The starting design is an 80-residue helical minibinder that rests its third and fourth helices against its target, the primate protein ArfGAP with dual PH domains 2 (the sequence shown may be a single domain of it).

Target sequence: MGDRERNKKRLLELLQAAGTGNAHCADCGAADPDWASYKLGIFICLNCSGVHRNFPDISKVKSVRLDFWDDSIVEGLKGTMDSS

Starting binder: SWERRARAFRRFFRENRKEMGEDEQEFFKELIRKLERALKKGDDEEARALIFKLIRIFIRLARKSKKLIAAIKKLIAALQ

This is the structural model for those sequences.
Amino acid sequence: MGDRERNKKRLLELLQAAGTGNAHCADCGAADPDWASYKLGIFICLNCSGVHRNFPDISKVKSVRLDFWDDSIVEGLKGTMDSS
Amino acid sequence: SWERRARAFRRFFRENRKEMGEDEQEFFKELIRKLERALKKGDDEEARALIFKLIRIFIRLARKSKKLIAAIKKLIAALQ
Repeated sequence: MGDRERNKKRLLELLQAAGTGNAHCADCGAADPDWASYKLGIFICLNCSGVHRNFPDISKVKSVRLDFWDDSIVEGLKGTMDSS
Repeated sequence: SWERRARAFRRFFRENRKEMGEDEQEFFKELIRKLERALKKGDDEEARALIFKLIRIFIRLARKSKKLIAAIKKLIAALQ
């Protein structure tokens, strides 16, 4: 499995993990978020990702579906989620 | 210094409290008190956790008001 496919699978597993609350946007509660702040360790919706772009010093956002996620960024997201 | 950071959070609250619901105002005040105590004690881990929580509240507030976006940017600069 290539890095792109493996990391997309890892992200989907994080989104779907039971008991995490990741099925809803961490900011507004909208169902099925498809963006993440990998600096803050949260999944967020498109609209809230646009708000985060105003604060690049504290939040870095990527689309789960459309952006490339290398290993270090996926590990950073997961590590921040685990330590929250 | 911890005093400067604490003043920055209290100024933000004073200047923007009307953009907040009453429950948000009380929650924010309590977090600021906890942060001030943690910073005064030198409890860096607790202070970091409280700052993270405050940042999340700021971003949620920014959804509601473009005025708050500018105010949050000003606060972040003051924390540097």

On binder helix 3, F52 lies against target L40 and S84, while R56 and R60 reach the target loop at A26 and D27. Binder I55, I59, A62 and R63, together with I69, I72, K73 and I76 from helix 4, gather around the target stretch from V51 to I58. All structures and binding effects here are computed predictions, not laboratory measurements. Each round mutates the best binder so far, called the parent sequence.

The first round combines R56Q and I69M. Binder R56 forms a salt bridge with target D27, hydrogen-bonds to the backbone of A26 and touches I42, while binder I69 rests on target N54 and F55. Our model suggests that the pair greatly hinders recognition of the target. No reliable pose emerges. Glutamine cannot form the salt bridge, which may matter, but either mutation could be responsible.

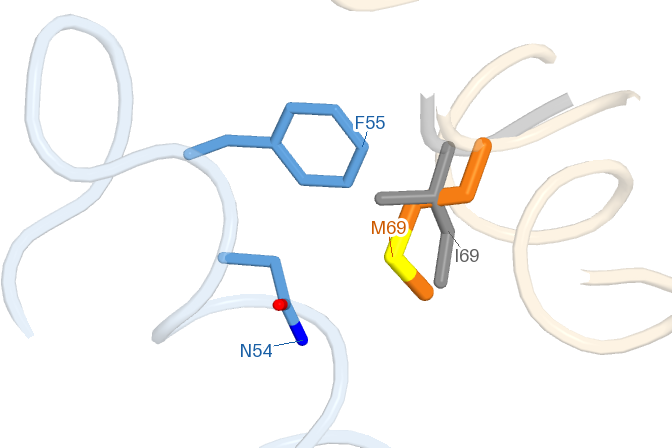
I69M beside target N54 and F55, with the old side chain in gray, the new one in orange and target residues in blue. Each close-up shows one of several predicted models, with close polar atoms joined by dashes; the description keeps to bonds found in a majority of the models.

Round 2 makes R63V, replacing an arginine that lies against target C28 and V51. After this mutation, the predicted affinity is higher. Valine meets target C48 and V51, and a compact hydrocarbon probably suits this largely nonpolar spot better than a long, charged chain. R63V enters the parent sequence.

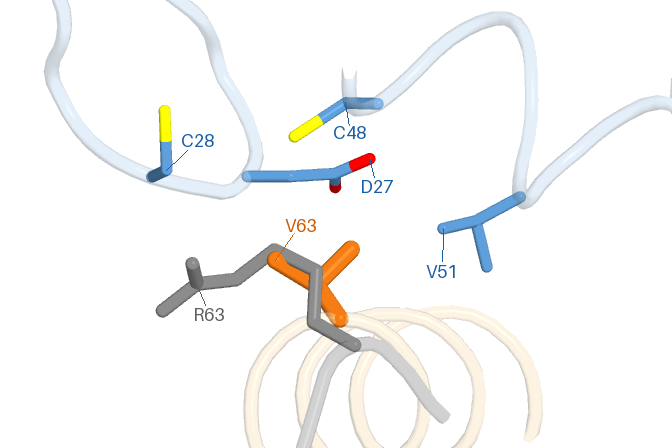
R63V with target D27, C28, C48 and V51.

Round 3 pairs I55Y with K66L. Binder I55 touches target I58, and binder K66 touches target V51. Engineered into the parent sequence, the mutations tighten predicted binding. Tyrosine keeps the I58 contact, whereas leucine only grazes V51. Binder F52 also gains target T80, and binder I59 gains target F55, so the benefit may come from a snugger seating of helix 3. Both mutations are carried forward.

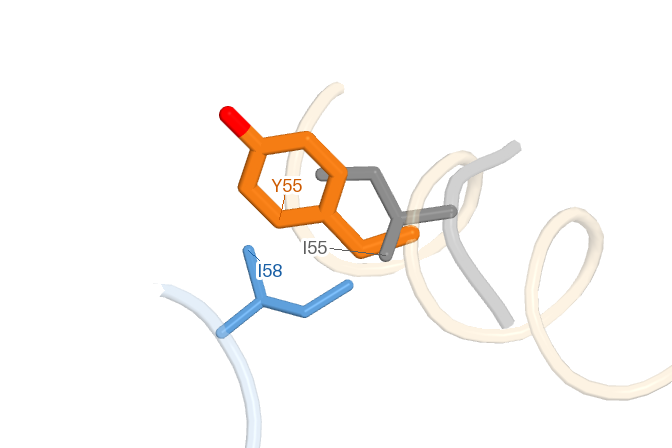
I55Y beside target I58.

Round 4 introduces V63N and K73T. Binder V63 now sits against target D27, C48 and V51, and binder K73 lies along target N54 and F55. Applied to the parent sequence, the pair is predicted to disfavor binding strongly. Asparagine retains only V51, and threonine scarcely reaches N54 and F55. A polar amide at a greasy site and a shortened side chain are both plausible causes.

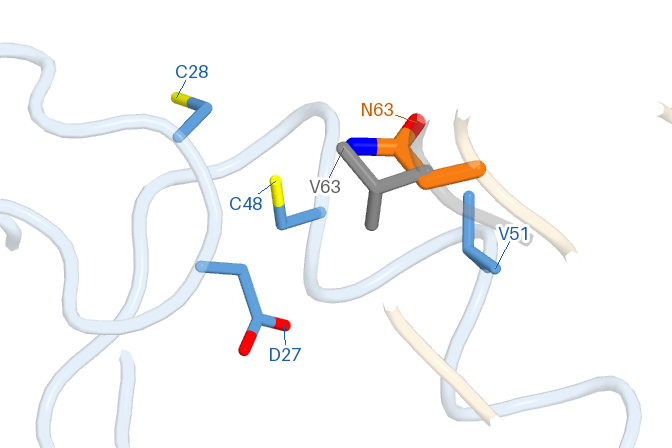
V63N with target D27, C28, C48 and V51.

Round 5 makes A49R and I57L, at two helix 3 positions with no consistent target contact. Here, modelled binding gets much better. Neither new residue settles against the target, so contacts do not explain the result, though an effect on the binder's own fold is possible. Both mutations join the parent sequence.

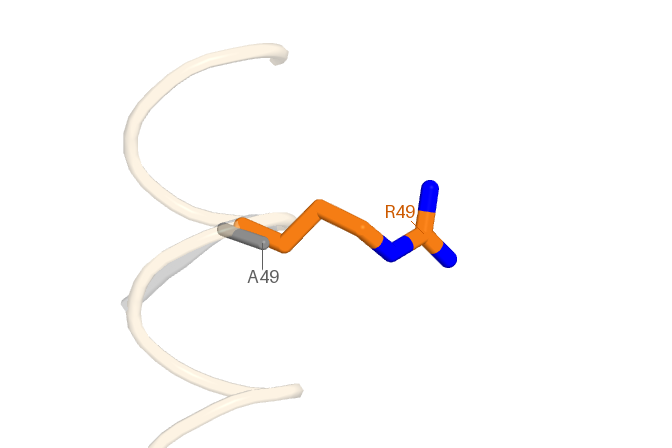
A49R, with no target residue near enough to draw.

Round 6 combines I76F and Q80A. Binder I76 rests on target F55 and I58, and binder Q80 brushes target D57 and I58. Compared with the parent sequence, the variant produces far looser predicted binding. Phenylalanine keeps I58 but loses F55, alanine makes no lasting contact, and binder R60 leaves target D27. The bulky ring may fit poorly where isoleucine spanned two residues.

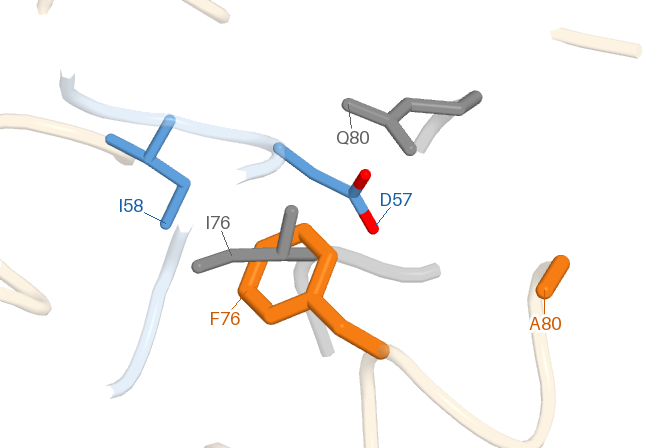
I76F and Q80A near target D57 and I58, with the old binder superimposed on the new pose.

Round 7 makes Y55M and R56F. Binder Y55 touches target I58, and in the current parent sequence R56 lies on target L40 and I42. Our model suggests that these mutations severely impair recognition. Both new residues keep those partners, but binder F52 loses target T80 and S84. Losing the tyrosine ring or the arginine's polar tip may unsettle this end of the interface.

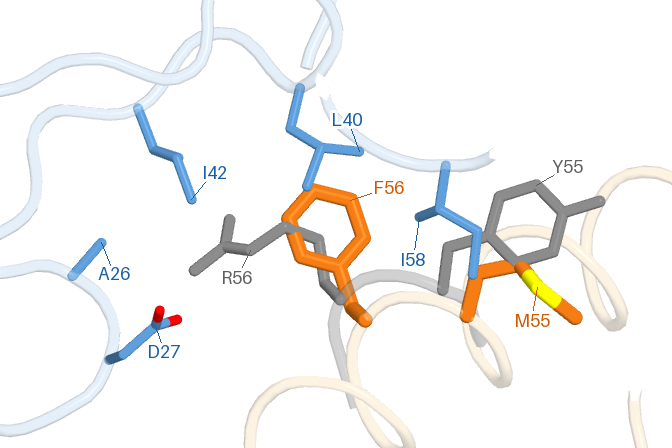
R56F and Y55M with target A26, D27, L40, I42 and I58.

Round 8 exchanges basic residues through R60K and K73R. Binder R60 touches target D27 and hydrogen-bonds to the backbone of A26, while binder K73 lies on target N54 and F55. After the exchange, the computed affinity is about the same. Lysine keeps D27 but loses the A26 bond, and arginine keeps F55 while bonding to the backbone and side chain of N54. The effects may cancel or may both be small. The parent sequence stays.

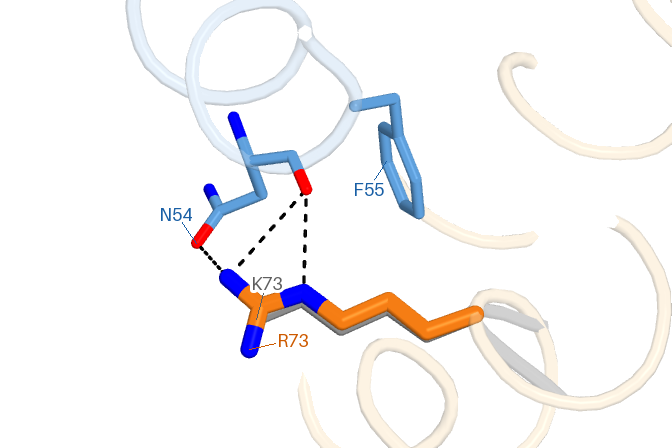
K73R beside target N54 and F55.

Round 9 combines R56F and R60L, replacing the arginine on target L40 and I42 and the arginine at target A26 and D27. Engineered into the parent sequence, the pair greatly loosens predicted binding. Phenylalanine holds only I42, leucine touches D27 without bonding to A26, and binder F52 loses target S84. Nonpolar side chains are probably poor substitutes beside an aspartate and exposed backbone.

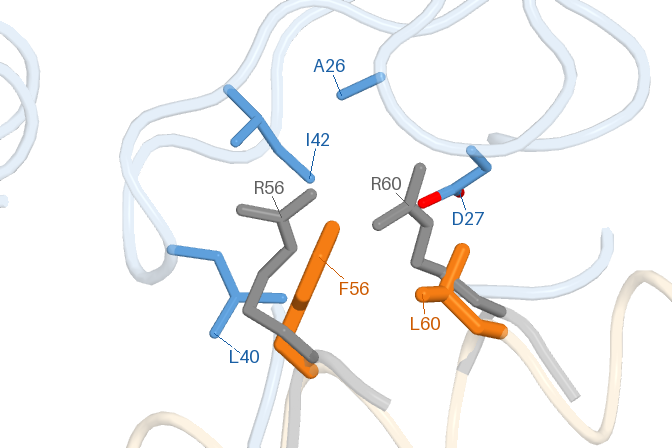
R56F and R60L with target A26, D27, L40 and I42.

Round 10 makes I59S and I72Y. Binder I59 contacts target H52, F55 and I58, and binder I72 also rests on F55. Applied together, the mutations are expected to disfavor binding strongly. The binder adopts a different pose, with serine at target D27 and tyrosine skimming target C28 and C48. Shrinking one hydrophobic side chain while enlarging another likely spoils the fit around F55.

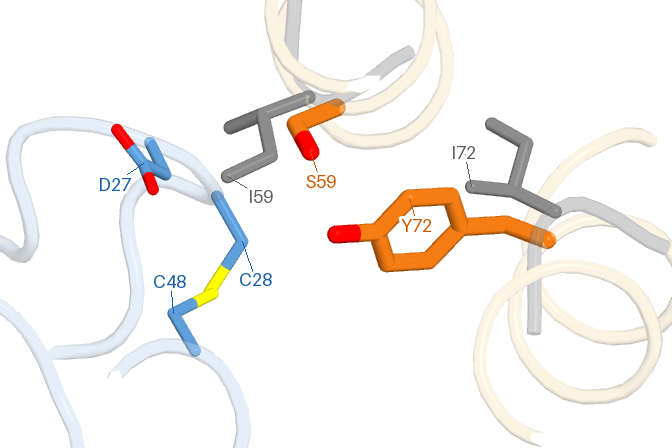
I59S and I72Y with target D27, C28 and C48, the old binder overlaid on the new pose.

Round 11 pairs F52Y with I76E. Binder F52 touches target L40, T80 and S84, and binder I76 covers target F55 and I58. With this pair, modelled binding gets worse. Tyrosine bonds to the L40 backbone but loses T80. Glutamate bonds to the backbone of target D57 and I58, and binder Q80 bonds to D57. However, the glutamate's negative charge sits close to that of D57, and repulsion may outweigh the added hydrogen bonds.

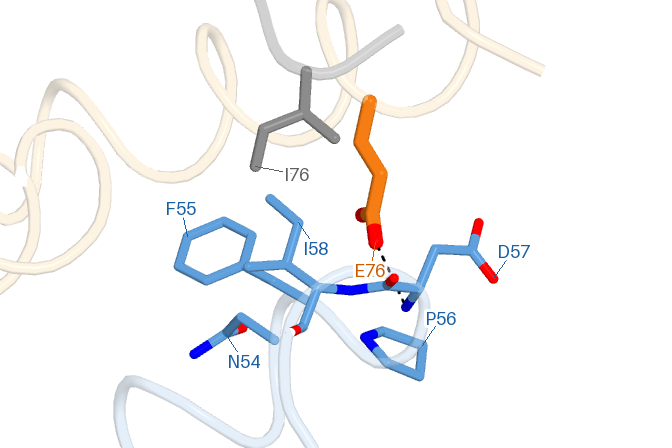
I76E with target N54, F55, P56, D57 and I58.

Round 12 introduces R56Y and I76L, where the old residues touch target L40 and I42, and target F55 and I58, respectively. Relative to the parent sequence, the result is much looser computed binding. Tyrosine keeps only I42 and leucine only I58. Binder K73 gains a bond to target N54, but binder F52 loses target T80 and S84, and binder R60 loses its bond to target A26. As in rounds 7 and 9, a ring at position 56 accompanies lost contacts at position 52, suggesting that it disturbs its neighbors.

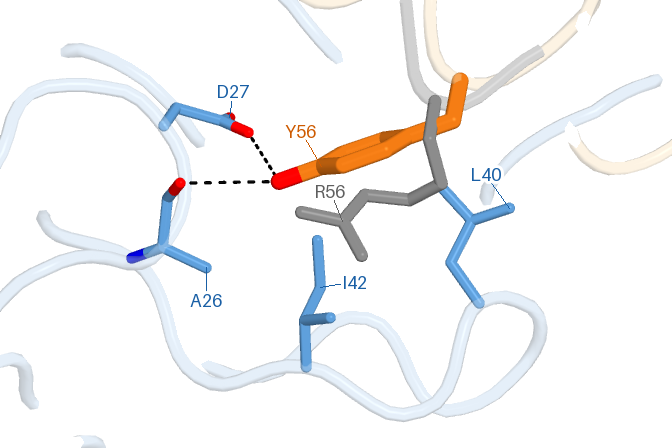
R56Y with target A26, D27, L40 and I42.

Round 13 makes R56M and A62D. Binder R56 lies on target L40 and I42, and binder A62 sits against target F55. Our model suggests that the pair greatly hinders recognition. The binder finds no dependable placement. Pressing a carboxylate against an aromatic ring is likely costly, although the loss of arginine may also contribute.

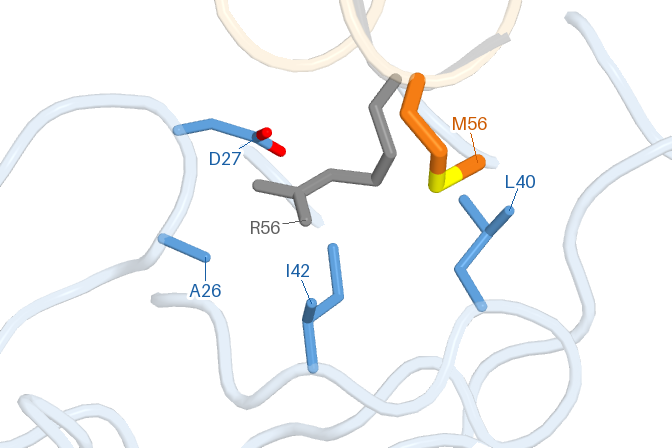
R56M with target A26, D27, L40 and I42, the variant superimposed on the earlier design's pose.

Round 14 combines Y55H, at the contact with target I58, and K73R, at the contact with target N54 and F55. After these mutations, the predicted affinity is essentially unchanged. Histidine still touches I58, and arginine lies on F55 and bonds to the N54 backbone. Another ring and another long basic chain seem to do the same jobs. Neither is adopted.

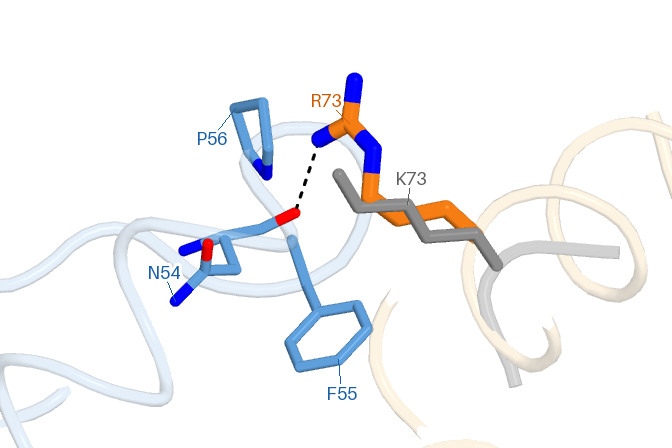
K73R with target N54, F55 and P56.

Round 15 makes F52L and I59M. Binder F52 contacts target L40, T80 and S84, and binder I59 contacts target H52, F55 and I58. Engineered into the parent sequence, the pair tightens predicted binding. Leucine keeps L40 and T80, and methionine keeps H52 and F55. Binder R60 gives up its bond to target A26, but binder Y55 gains target L40, and binder R56 now bonds to the backbone of target L40 and T80. The smaller residue at 52 may leave room for these neighbors to settle. Both mutations are carried forward.

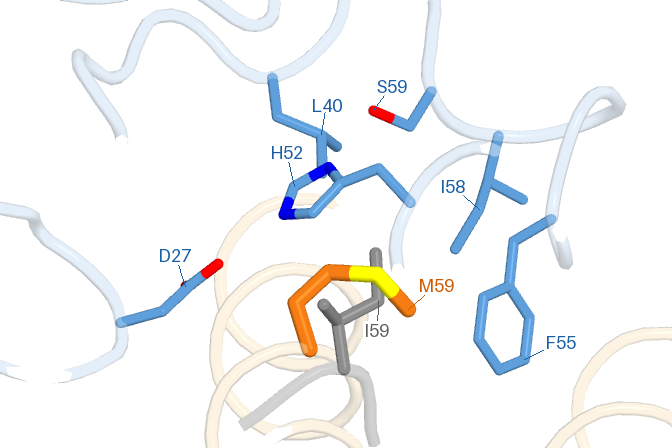
I59M with target D27, L40, H52, F55, I58 and S59.

Round 16 pairs R60D with Q80L. Binder R60 touches target D27, and binder Q80 grazes target D57 and I58. Applied to the new parent sequence, the mutations are predicted to disfavor binding. Aspartate hardly reaches D27, and leucine lies on D57. Binder R56 trades its backbone bond to target T80 for one to G41, and binder K73 loses a bond to target N54. An acid facing D27 is a likely liability.

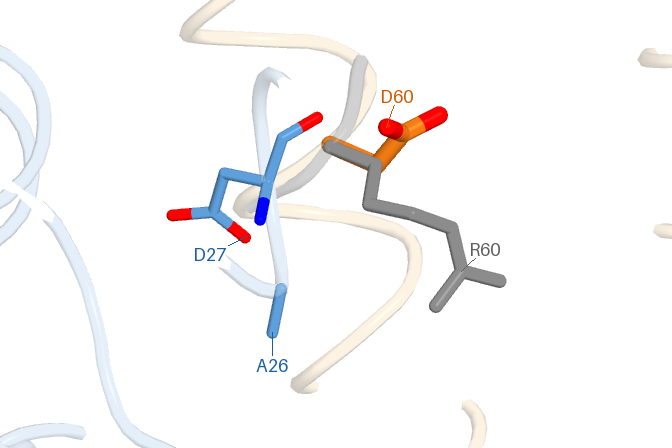
R60D beside target A26 and D27.

Round 17 makes R56W and R60E. Binder R56 touches target I42 and bonds to S84 and the backbone of L40 and T80, while binder R60 rests on target D27. In this case, modelled binding gets much worse. Tryptophan lies on L40, I42 and S84 but keeps only the L40 bond, and glutamate just skirts A26 and D27. The indole has a single hydrogen-bond donor where arginine has several, and the acid may again be repelled.

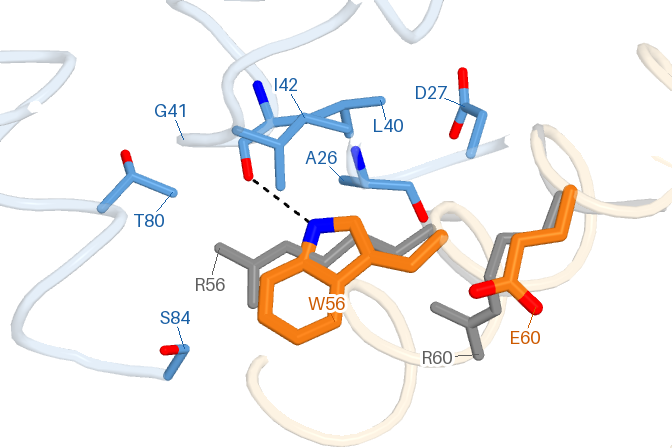
R56W and R60E with target A26, D27, L40, G41, I42, T80 and S84.

Round 18 combines R56A and I69L, removing the arginine bonded to target L40, T80 and S84 and the isoleucine on target N54 and F55. Compared with the parent sequence, this produces looser predicted binding. Alanine makes only glancing contact with target D27 and L40, and leucine keeps F55 alone. Nearby contacts shift, with binder L52 leaving target T80 and binder A62 leaving target F55. The missing arginine bonds are a plausible cause, though I69L may share the cost.

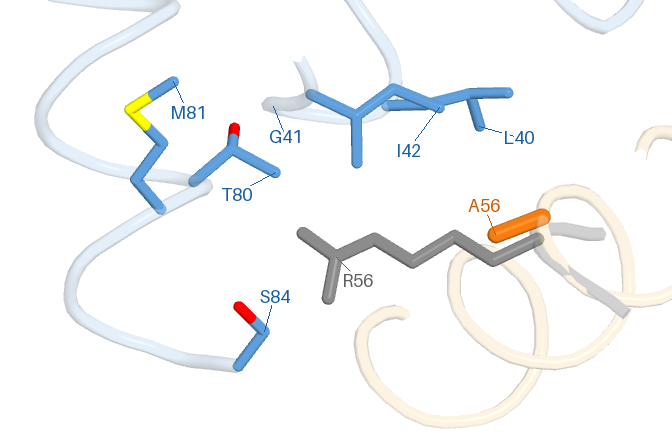
R56A with target L40, G41, I42, T80, M81 and S84.

Round 19 makes K64G and I76V. Binder K64 has no regular target contact, and binder I76 touches target F55 and I58. Our model suggests that the pair has little effect on recognition. Glycine makes no contact either, and valine keeps I58. Binder M59 gains target I58, perhaps offsetting the bonds that binder R56 and K73 lose to target T80 and N54. The parent sequence is retained.

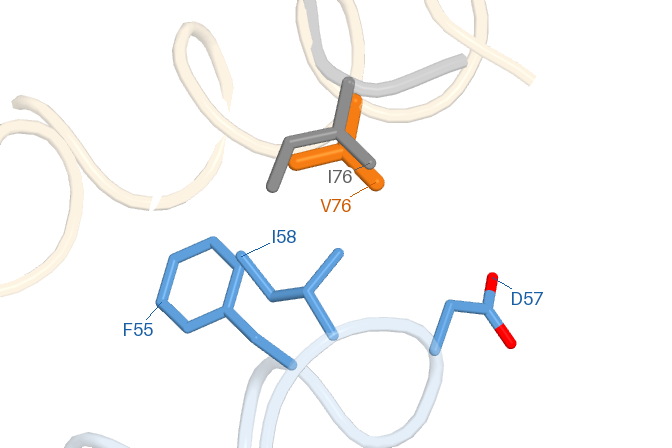
I76V with target F55, D57 and I58.

The best design overall comes from round 15 and carries A49R, F52L, I55Y, I57L, I59M, R63V and K66L. Its interface is modelled with confidence, and it is predicted to bind far better than the starting design.

Final binder: SWERRARAFRRFFRENRKEMGEDEQEFFKELIRKLERALKKGDDEEARRLILKLYRLFMRLAVKSLKLIAAIKKLIAALQ

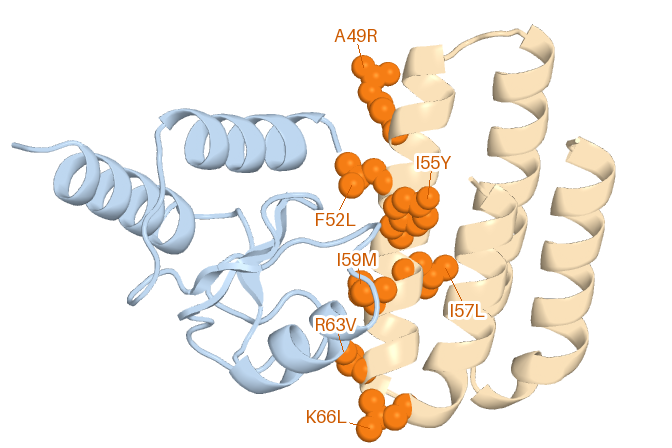
The whole final complex, with the target in pale blue, the binder in pale orange and side chains that differ from the start as orange spheres.

The predictions favor a close-fitting nonpolar surface around target F55 and I58, supplied by binder M59, A62, I69, I72 and I76. They favor leucine at 52 alongside methionine at 59, a ring at 55 against target I58, and valine at 63 against target C48 and V51, the only mutation assessed alone. Position 76 appears to suit isoleucine or valine, while variants with leucine, phenylalanine or glutamate there do worse.

Around this surface, the predictions favor long basic side chains: arginine at 56 to bond with target L40, T80 and S84, and arginine or lysine at 60 near target D27 and at 73 near target N54. Every variant lacking R56 fares worse, although each carries a second mutation. R49 and L57 are worth keeping as a pair despite making no steady target contact. With the same caution about paired mutations, the predictions argue against acids near target D27, F55 or D57, small polar residues at binder positions 59, 63 or 73, and bulky rings at 56, 72 or 76.